Side-chain swaps in a nanobody against an addiction module antidote protein

The target is a bacterial addiction module antidote protein.

Target sequence: MTSRSHDEWLREQLASDHEFMVEYLQAAFEESDTEDELLLALRAVVEAKGISKVAKTSGVKRESLSRALSPGGNPTLHTLAGVFKTLGLKISVHDAQGNDHDHPIMA

Starting nanobody, numbered sequentially along the chain like the target: DVQLVESGGGVVQPGGSLRLSCVASGYRLILLDMGWYRQAPGKEREKVAHISGGGDTDYADSAKGRFTISRDESKNTVYLQMNSLRPEDTAAYYCRADIYAGGRDYWGQGTLVTVSS

Here is the predicted structure of the unmutated complex.
Amino acid sequence: MTSRSHDEWLREQLASDHEFMVEYLQAAFEESDTEDELLLALRAVVEAKGISKVAKTSGVKRESLSRALSPGGNPTLHTLAGVFKTLGLKISVHDAQGNDHDHPIMA
Amino acid sequence: DVQLVESGGGVVQPGGSLRLSCVASGYRLILLDMGWYRQAPGKEREKVAHISGGGDTDYADSAKGRFTISRDESKNTVYLQMNSLRPEDTAAYYCRADIYAGGRDYWGQGTLVTVSS
Repeated sequence: MTSRSHDEWLREQLASDHEFMVEYLQAAFEESDTEDELLLALRAVVEAKGISKVAKTSGVKRESLSRALSPGGNPTLHTLAGVFKTLGLKISVHDAQGNDHDHPIMA
Repeated sequence: DVQLVESGGGVVQPGGSLRLSCVASGYRLILLDMGWYRQAPGKEREKVAHISGGGDTDYADSAKGRFTISRDESKNTVYLQMNSLRPEDTAAYYCRADIYAGGRDYWGQGTLVTVSS
């Protein structure tokens, strides 16, 4: 008869384990079928860190951040960049083909 | 992507035991909400047991007290220990994984369990 909900466990992991948070967001970008699924994952991280705190540090209003990360939201690149910087993350890209060792691109 | 490979199914007598294994690839188990489902001929697929990324377990009433779900994080493997098997446990058993982010779910190919005298 445990009383801890799954959502409570996830929030604690996202708040306290930076490597888990990074892997969680990486999975969200790779595995989401819809933009809303990605937004919900970003919202989960932002809520775990404190939405008011993240908004303040990212230079956006709390209400705007909350709305942007809700279903049907459309955060600007500026907002997302601010959020990722606040989280200590950088955005990067990679080849969707997954050619880790067979991509002999000239420098 | 996640790939799930089940093994351990077979034919056993009533009262016997089997241990099913599901090896996951693509993500560590802590990022996966995993479970075992089964489908008997002519019936709908039903949940048997579930284990969260945090290790919390849940069982269908038909499994309580007889089945145990567990995991080995070093092998990225989830197990279903099935004891006191009954003929009504005969089914194809499927491993399922939900990734906490993104909403996708994945299924294994299934492993057949037959309980017969």

Nothing here is measured in an assay; all structures and effects on binding are a model's predictions.

1. What happens when A101F and G102H are made together in the binder's CDR3? The result is a predicted loss, so the starting design remains the current lead. Binder Ala101 rests against target Tyr24, Ala27 and Ala28, and Phe101 keeps these neighbors while reaching target Ala41. Binder Gly102 grazes target Ser32 and Glu37, whereas histidine grazes only Glu37. The added bulk may fit poorly against the helix, but the effects of the two swaps cannot be separated here.

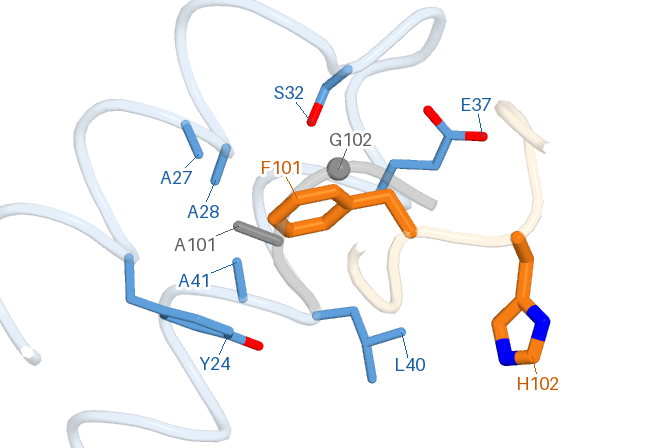
A101F and G102H near target Tyr24, Ala27, Ala28, Glu37 and Ala41, with old side chains gray, new ones orange and target residues blue. Dashes in these pictures mark polar contacts in a single prediction; the text counts only contacts that most of the models share.

2. How does the binder fare with R28K in CDR1 and G103L in CDR3? Computed binding goes down sharply. In the current lead, Arg28 forms a salt bridge with target Glu23, and binder Gly103 lies just within reach of target Glu37. Lysine keeps the positive charge, but the model cannot place this design reliably, so its contacts are unknown and either swap could be responsible.

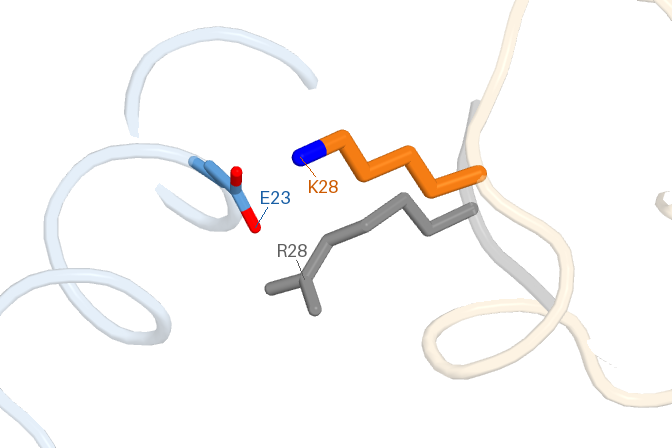
R28K beside target Glu23, with the variant laid onto the earlier design's pose.

3. What does R28A do by itself? It brings a large predicted loss, with no dependable bound arrangement. Alanine has neither the charge nor the length to pair with target Glu23 as binder Arg28 does. Since nothing else changes, a reasonable inference is that this salt bridge helps anchor CDR1 on the target helix.

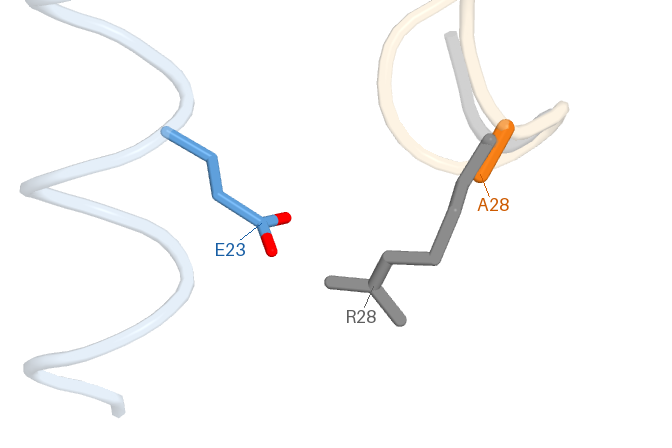
R28A and target Glu23.

4. What follows from combining S52A in CDR2 with G102T in CDR3? A large predicted gain makes this design the current lead, and both swaps are carried forward. Binder Ser52 only brushes target His6, and Ala52 has no lasting contact. Binder Thr102 settles against target Ala28, Glu31 and Ser32, where glycine merely skimmed Ser32 and Glu37. Filling that space is a plausible source of the gain, although the result belongs to the pair.

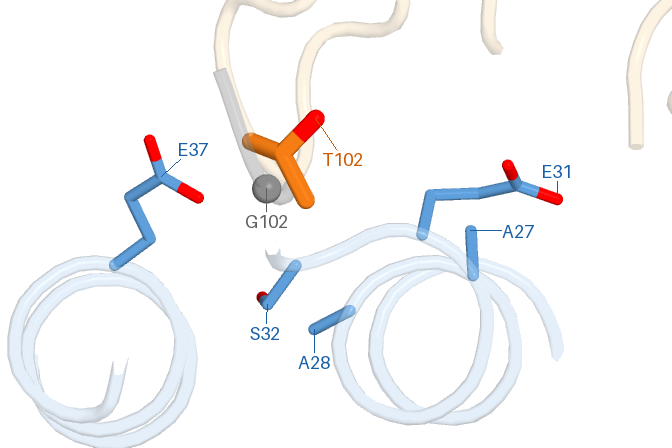
G102T among target Ala27, Ala28, Glu31, Ser32 and Glu37.

5. Which way does computed binding move with Y27F in CDR1 and G53H in CDR2? It goes far down, and the model finds no convincing complex. Binder Tyr27 lies against target Ala27 and Glu31 and hydrogen bonds to the latter, while binder Gly53 just reaches target Trp9. Phenylalanine lacks tyrosine's hydroxyl, and histidine adds a ring where there was no side chain. A missing hydrogen bond, crowding or both could explain the loss.

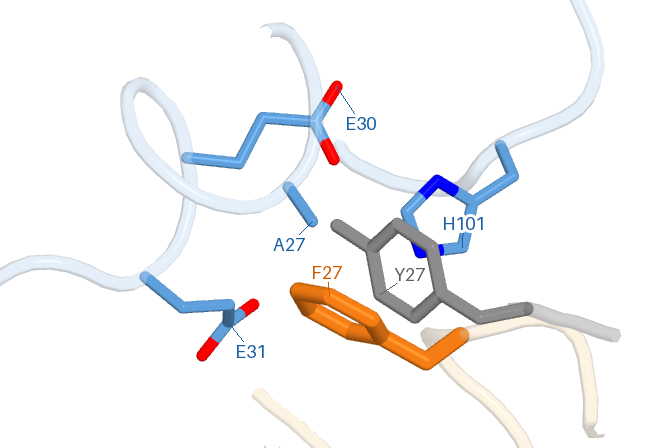
Y27F with target Ala27, Glu30, Glu31 and His101.

6. What is the effect of L31F in CDR1? The swap is computed to be strongly unfavorable. Binder Leu31 nestles among target Phe20, Glu23 and Tyr24, but the phenylalanine design has no trustworthy placement. Although two of those neighbors are aromatic, the space between them probably suits the shape of leucine better than a broad, rigid ring.

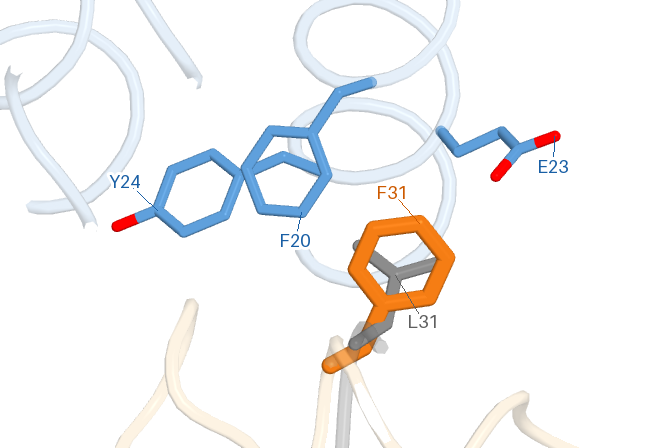
L31F next to target Phe20, Glu23 and Tyr24.

7. How does T102N compare with the current lead? It shows a large predicted loss. Binder Asn102 still touches target Glu31 and adds a hydrogen bond to its backbone, but gives up threonine's packing against target Ala28 and Ser32. Binder Arg104 also stops packing against target Asp33. The close fit of threonine, with its methyl branch, seems to be worth more here than the new hydrogen bond.

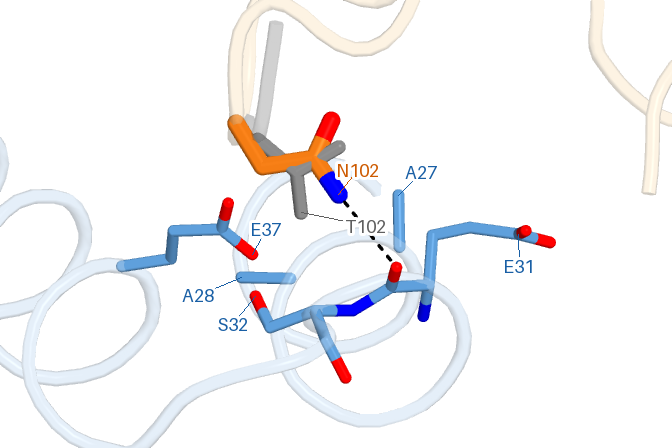
T102N with target Ala27, Ala28, Glu31, Ser32 and Glu37.

8. What does the model make of L31M, which puts a flexible hydrophobic chain in CDR1? Computed binding goes down. Binder Met31 meets the same target residues as leucine, namely Phe20, Glu23 and Tyr24, so the contacts alone do not explain the result. Methionine may fill the space less snugly, or pay more to hold its mobile chain still.

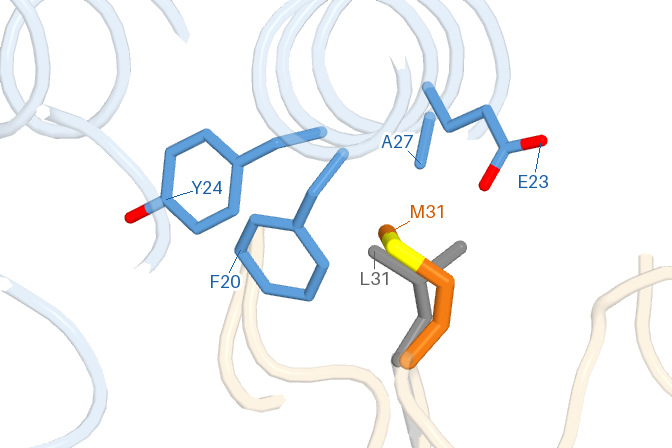
L31M near target Phe20, Glu23, Tyr24 and Ala27.

9. What comes of A101V in CDR3? The predicted loss is large. Like alanine, binder Val101 sits against target Tyr24, Ala27 and Ala28. Farther along the loop, however, binder Thr102 loses its packing with target Ser32, as does binder Arg104 with target Asp33. This suggests that valine's extra methyl groups nudge the loop out of position.

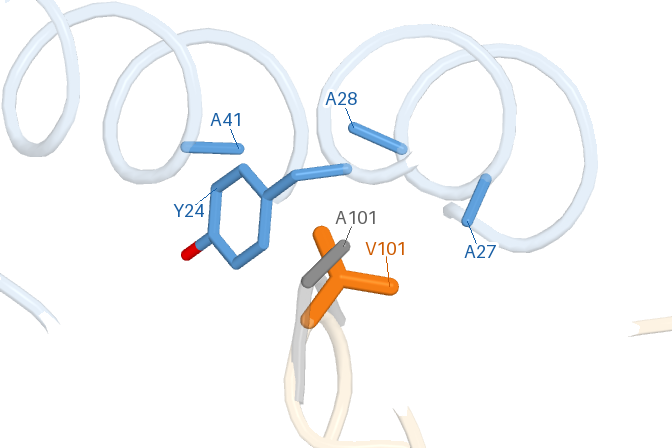
A101V beside target Tyr24, Ala27, Ala28 and Ala41.

10. How does A101F behave as a single swap, with Thr102 beside it in the binder? It is computed to be highly unfavorable. Binder Ala101 fits against target Tyr24, Ala27 and Ala28, whereas the design with phenylalanine cannot be docked with any certainty. Small side chains let a loop approach a helix closely, and a large ring likely interferes with that approach.

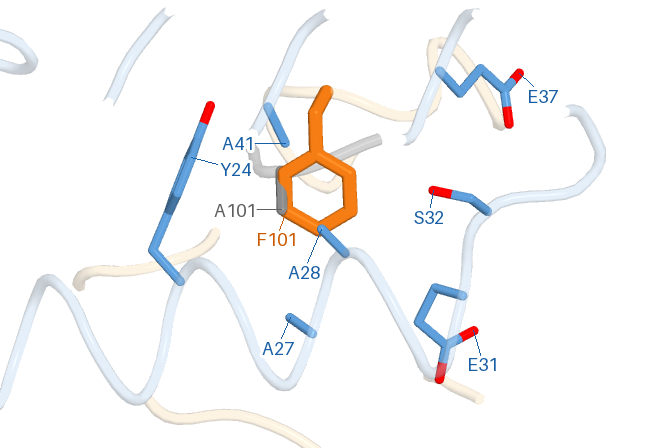
A101F and surrounding target residues, including Tyr24, Ala27, Ala28 and Ala41.

11. What happens with G54L in CDR2? Computed binding drops steeply. Binder Gly54 makes only glancing contact with target Trp9, while leucine packs against it, and binder Arg104 gains packing with target Glu31. These added contacts do not account for the loss. One possibility is that the loop cannot house so large a side chain without strain.

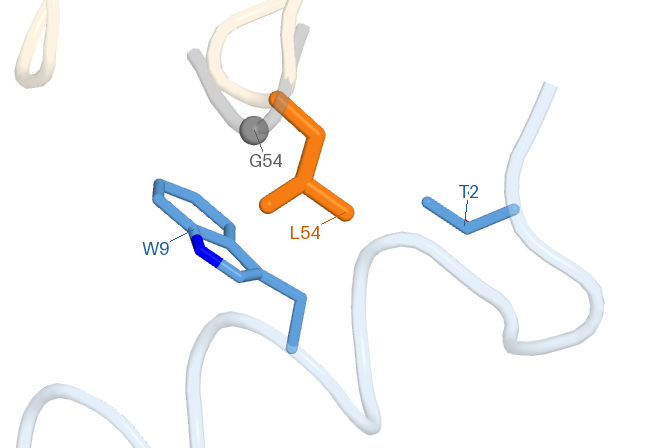
G54L with target Thr2 and Trp9.

12. Where does A101I leave the binder? It produces a large predicted loss. Binder Ile101 retains alanine's contacts with target Tyr24, Ala27 and Ala28, so no missing partner explains it. Taken with the valine and phenylalanine designs, the result points to a size limit, with little room beyond a methyl group.

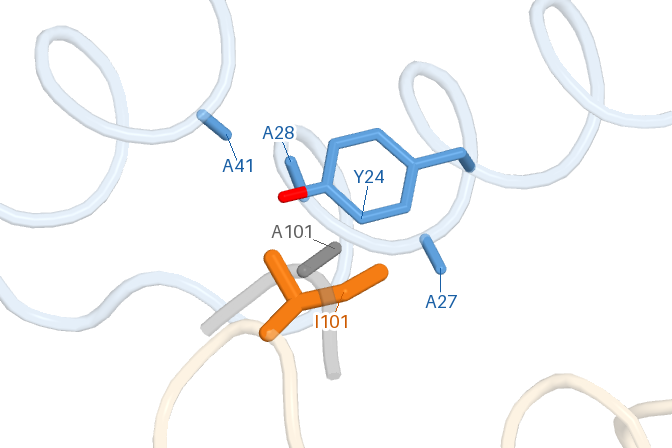
A101I near target Tyr24, Ala27, Ala28 and Ala41.

13. What is the outcome of L31P? The swap is computed to be very unfavorable, and no reliable complex emerges. Proline is shorter than leucine and restricts the backbone, so it may both bend CDR1 and vacate the space among target Phe20, Glu23 and Tyr24. Leucine outperforms each replacement tried at this binder position.

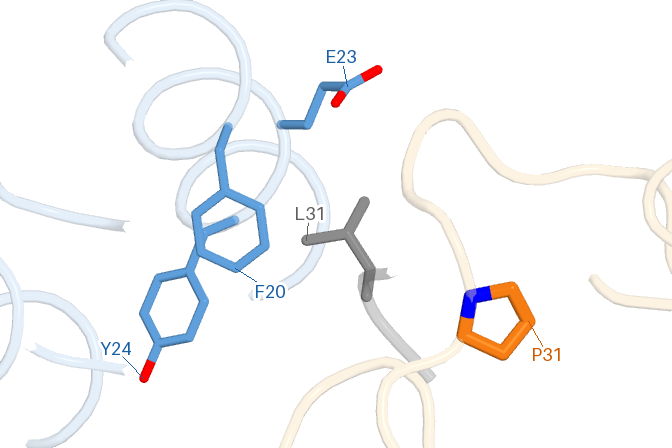
L31P by target Phe20, Glu23 and Tyr24, with the variant overlaid on the earlier design's pose.

14. How does the design with G54S fare? Computed binding goes up, and Ser54 becomes part of the current lead. Binder Ser54 rests on target Trp9, which glycine hardly reached. Leucine also reached this tryptophan yet fared much worse, so contact alone is not enough. A small polar side chain may supply it without crowding the loop.

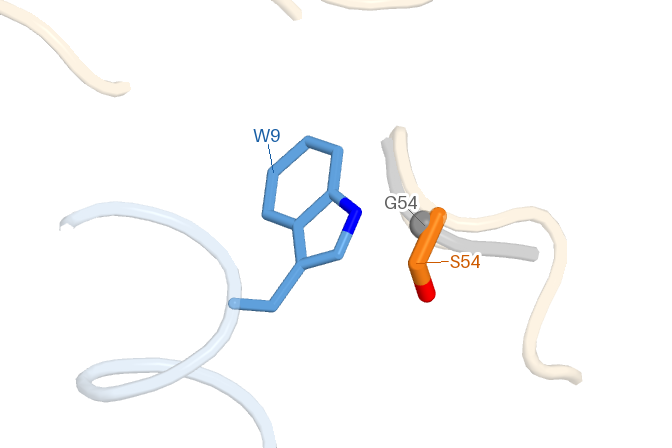
G54S beside target Trp9.

15. What do S54T and Y100D do together? They cause a large predicted loss and leave the binder's placement uncertain. In the current lead, Ser54 touches target Trp9, and binder Tyr100 lies against target His6 and Trp9. Aspartate would bring a negative charge to an aromatic patch on an acidic face, while threonine adds a branch in CDR2. Either could be costly, and this design does not distinguish them.

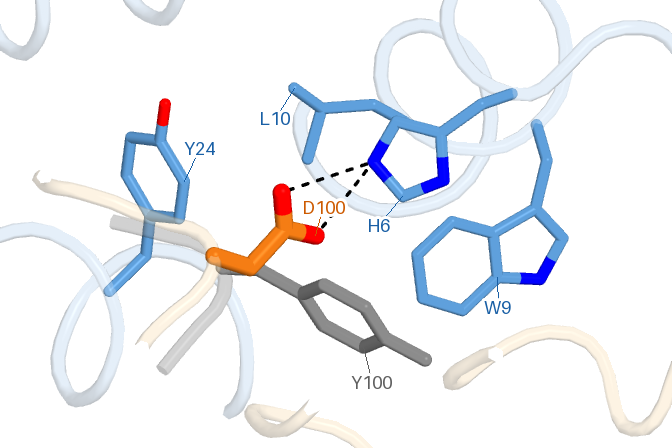
Y100D with target His6, Trp9, Leu10 and Tyr24.

16. What about Y100S alone? Computed binding is about unchanged, and the current lead stays. Binder Ser100 gives up tyrosine's packing against target His6 and Trp9 and only grazes target Tyr24. Binder Ala101 loses target Ala27, and binder Arg104 loses its packing with target Asp33 and a salt bridge to target Glu37. Meanwhile, target Glu31 gains a salt bridge from binder Arg104 and packing from binder Tyr106. These changes may roughly cancel, and the ring at position 100 appears dispensable.

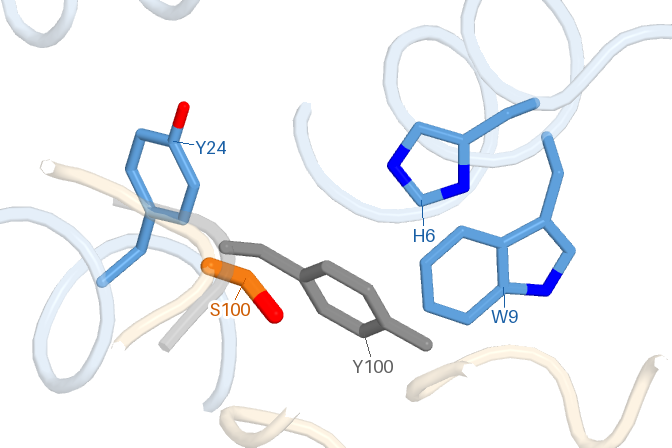
Y100S near target His6, Trp9 and Tyr24.

17. How does the model respond to Y100I? The swap is computed to be favorable, and this design becomes the current lead. Binder Ile100 keeps contact with target Trp9 but not His6. As with serine, target Glu31 gains a salt bridge from binder Arg104 and packing from binder Tyr106. Binder Ala101 loses target Ala27, and Arg104 loses both its packing and its salt bridge with target Asp33. Isoleucine may allow the shift toward Glu31 while preserving a hydrophobic contact that serine lacks.

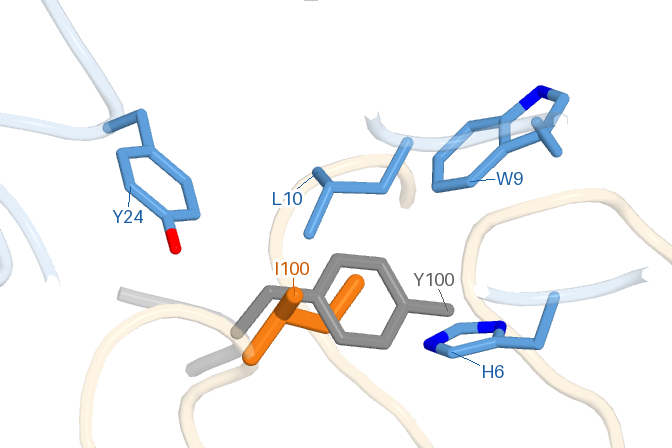
Y100I among target His6, Trp9, Leu10 and Tyr24.

18. What results from R104Y in CDR3? There is a predicted loss, so arginine stays. Binder Arg104 lies along target Glu31 and forms a salt bridge with it, whereas Tyr104 leans on target Asp33 instead. A neutral ring offers surface but no positive charge, which probably makes it a poorer partner for this acidic stretch.

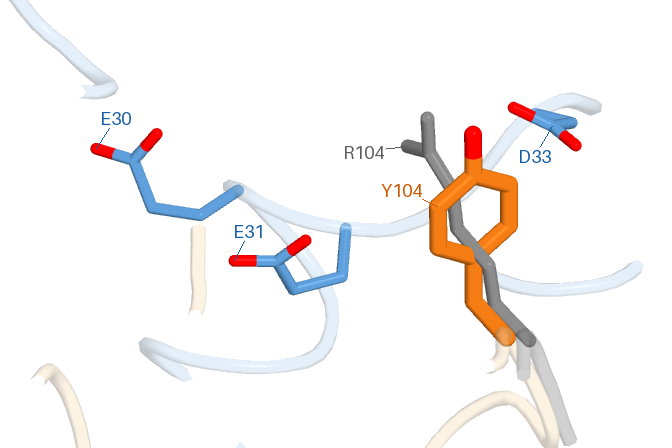
R104Y beside target Glu30, Glu31 and Asp33.

19. What happens with D33N in the binder's CDR1 and T57I in its CDR2? Computed binding holds roughly level, and neither swap is kept. Binder Asp33 only brushes target His6, and Asn33 has no persistent contact. Binder position 57 has none as either threonine or isoleucine. Binder Arg104 regains a salt bridge with target Asp33 without an evident net benefit. Both swapped positions seem peripheral to the interface.

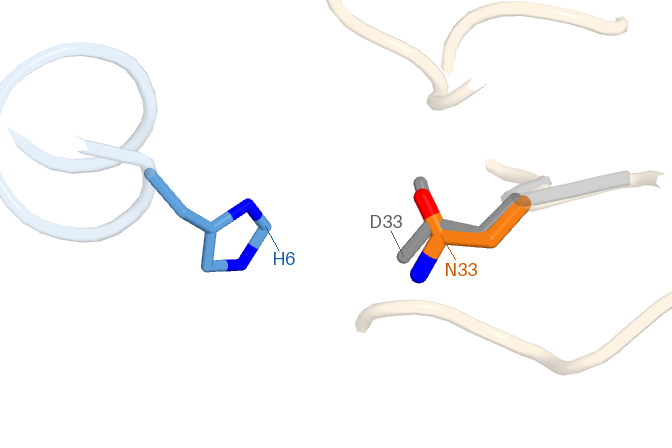
The binder swap D33N with target His6.

The best design overall is design 17, which carries S52A, G54S, Y100I and G102T. It shows a large predicted gain over the starting nanobody, and its interface is modelled with confidence.

Final sequence: DVQLVESGGGVVQPGGSLRLSCVASGYRLILLDMGWYRQAPGKEREKVAHIAGSGDTDYADSAKGRFTISRDESKNTVYLQMNSLRPEDTAAYYCRADIIATGRDYWGQGTLVTVSS

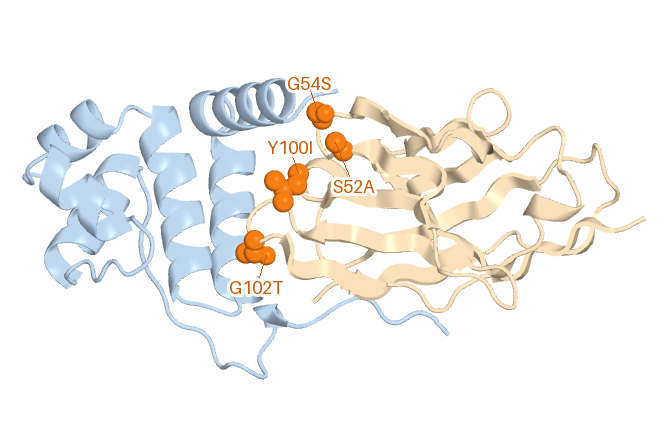
The whole final complex, with the target pale blue, the binder pale orange and side chains that differ from the start as orange spheres.

The predictions favor a binder that pairs with two glutamates on the target helix. Target Glu23 takes a salt bridge from binder Arg28, and target Glu31 takes one from binder Arg104, so both positions call for a long, positive side chain. Glu31 also receives hydrogen bonds from binder Tyr27, Tyr106 and the backbone of Asp1, along with packing from binder Ile99 and Thr102.

Elsewhere, the predictions favor side chains of closely matched size. Binder position 31 prefers leucine against target Phe20, Glu23 and Tyr24. Binder position 101 prefers alanine against target Tyr24 and Ala28, and position 102 does best with threonine against target Ala28, Glu31 and Ser32. Target Trp9 is covered by binder Ile30, a small serine at 54 and a hydrophobic isoleucine at 100.

The predictions argue against removing either arginine, enlarging binder Ala101, reshaping binder Leu31, or placing leucine at 54 or asparagine at 102. Phenylalanine at binder position 27 and aspartate at 100 are also suspect, though each appears only alongside another swap. On this target, an added contact or hydrogen bond can accompany a predicted loss, so each swap is best judged by how the whole loop fits.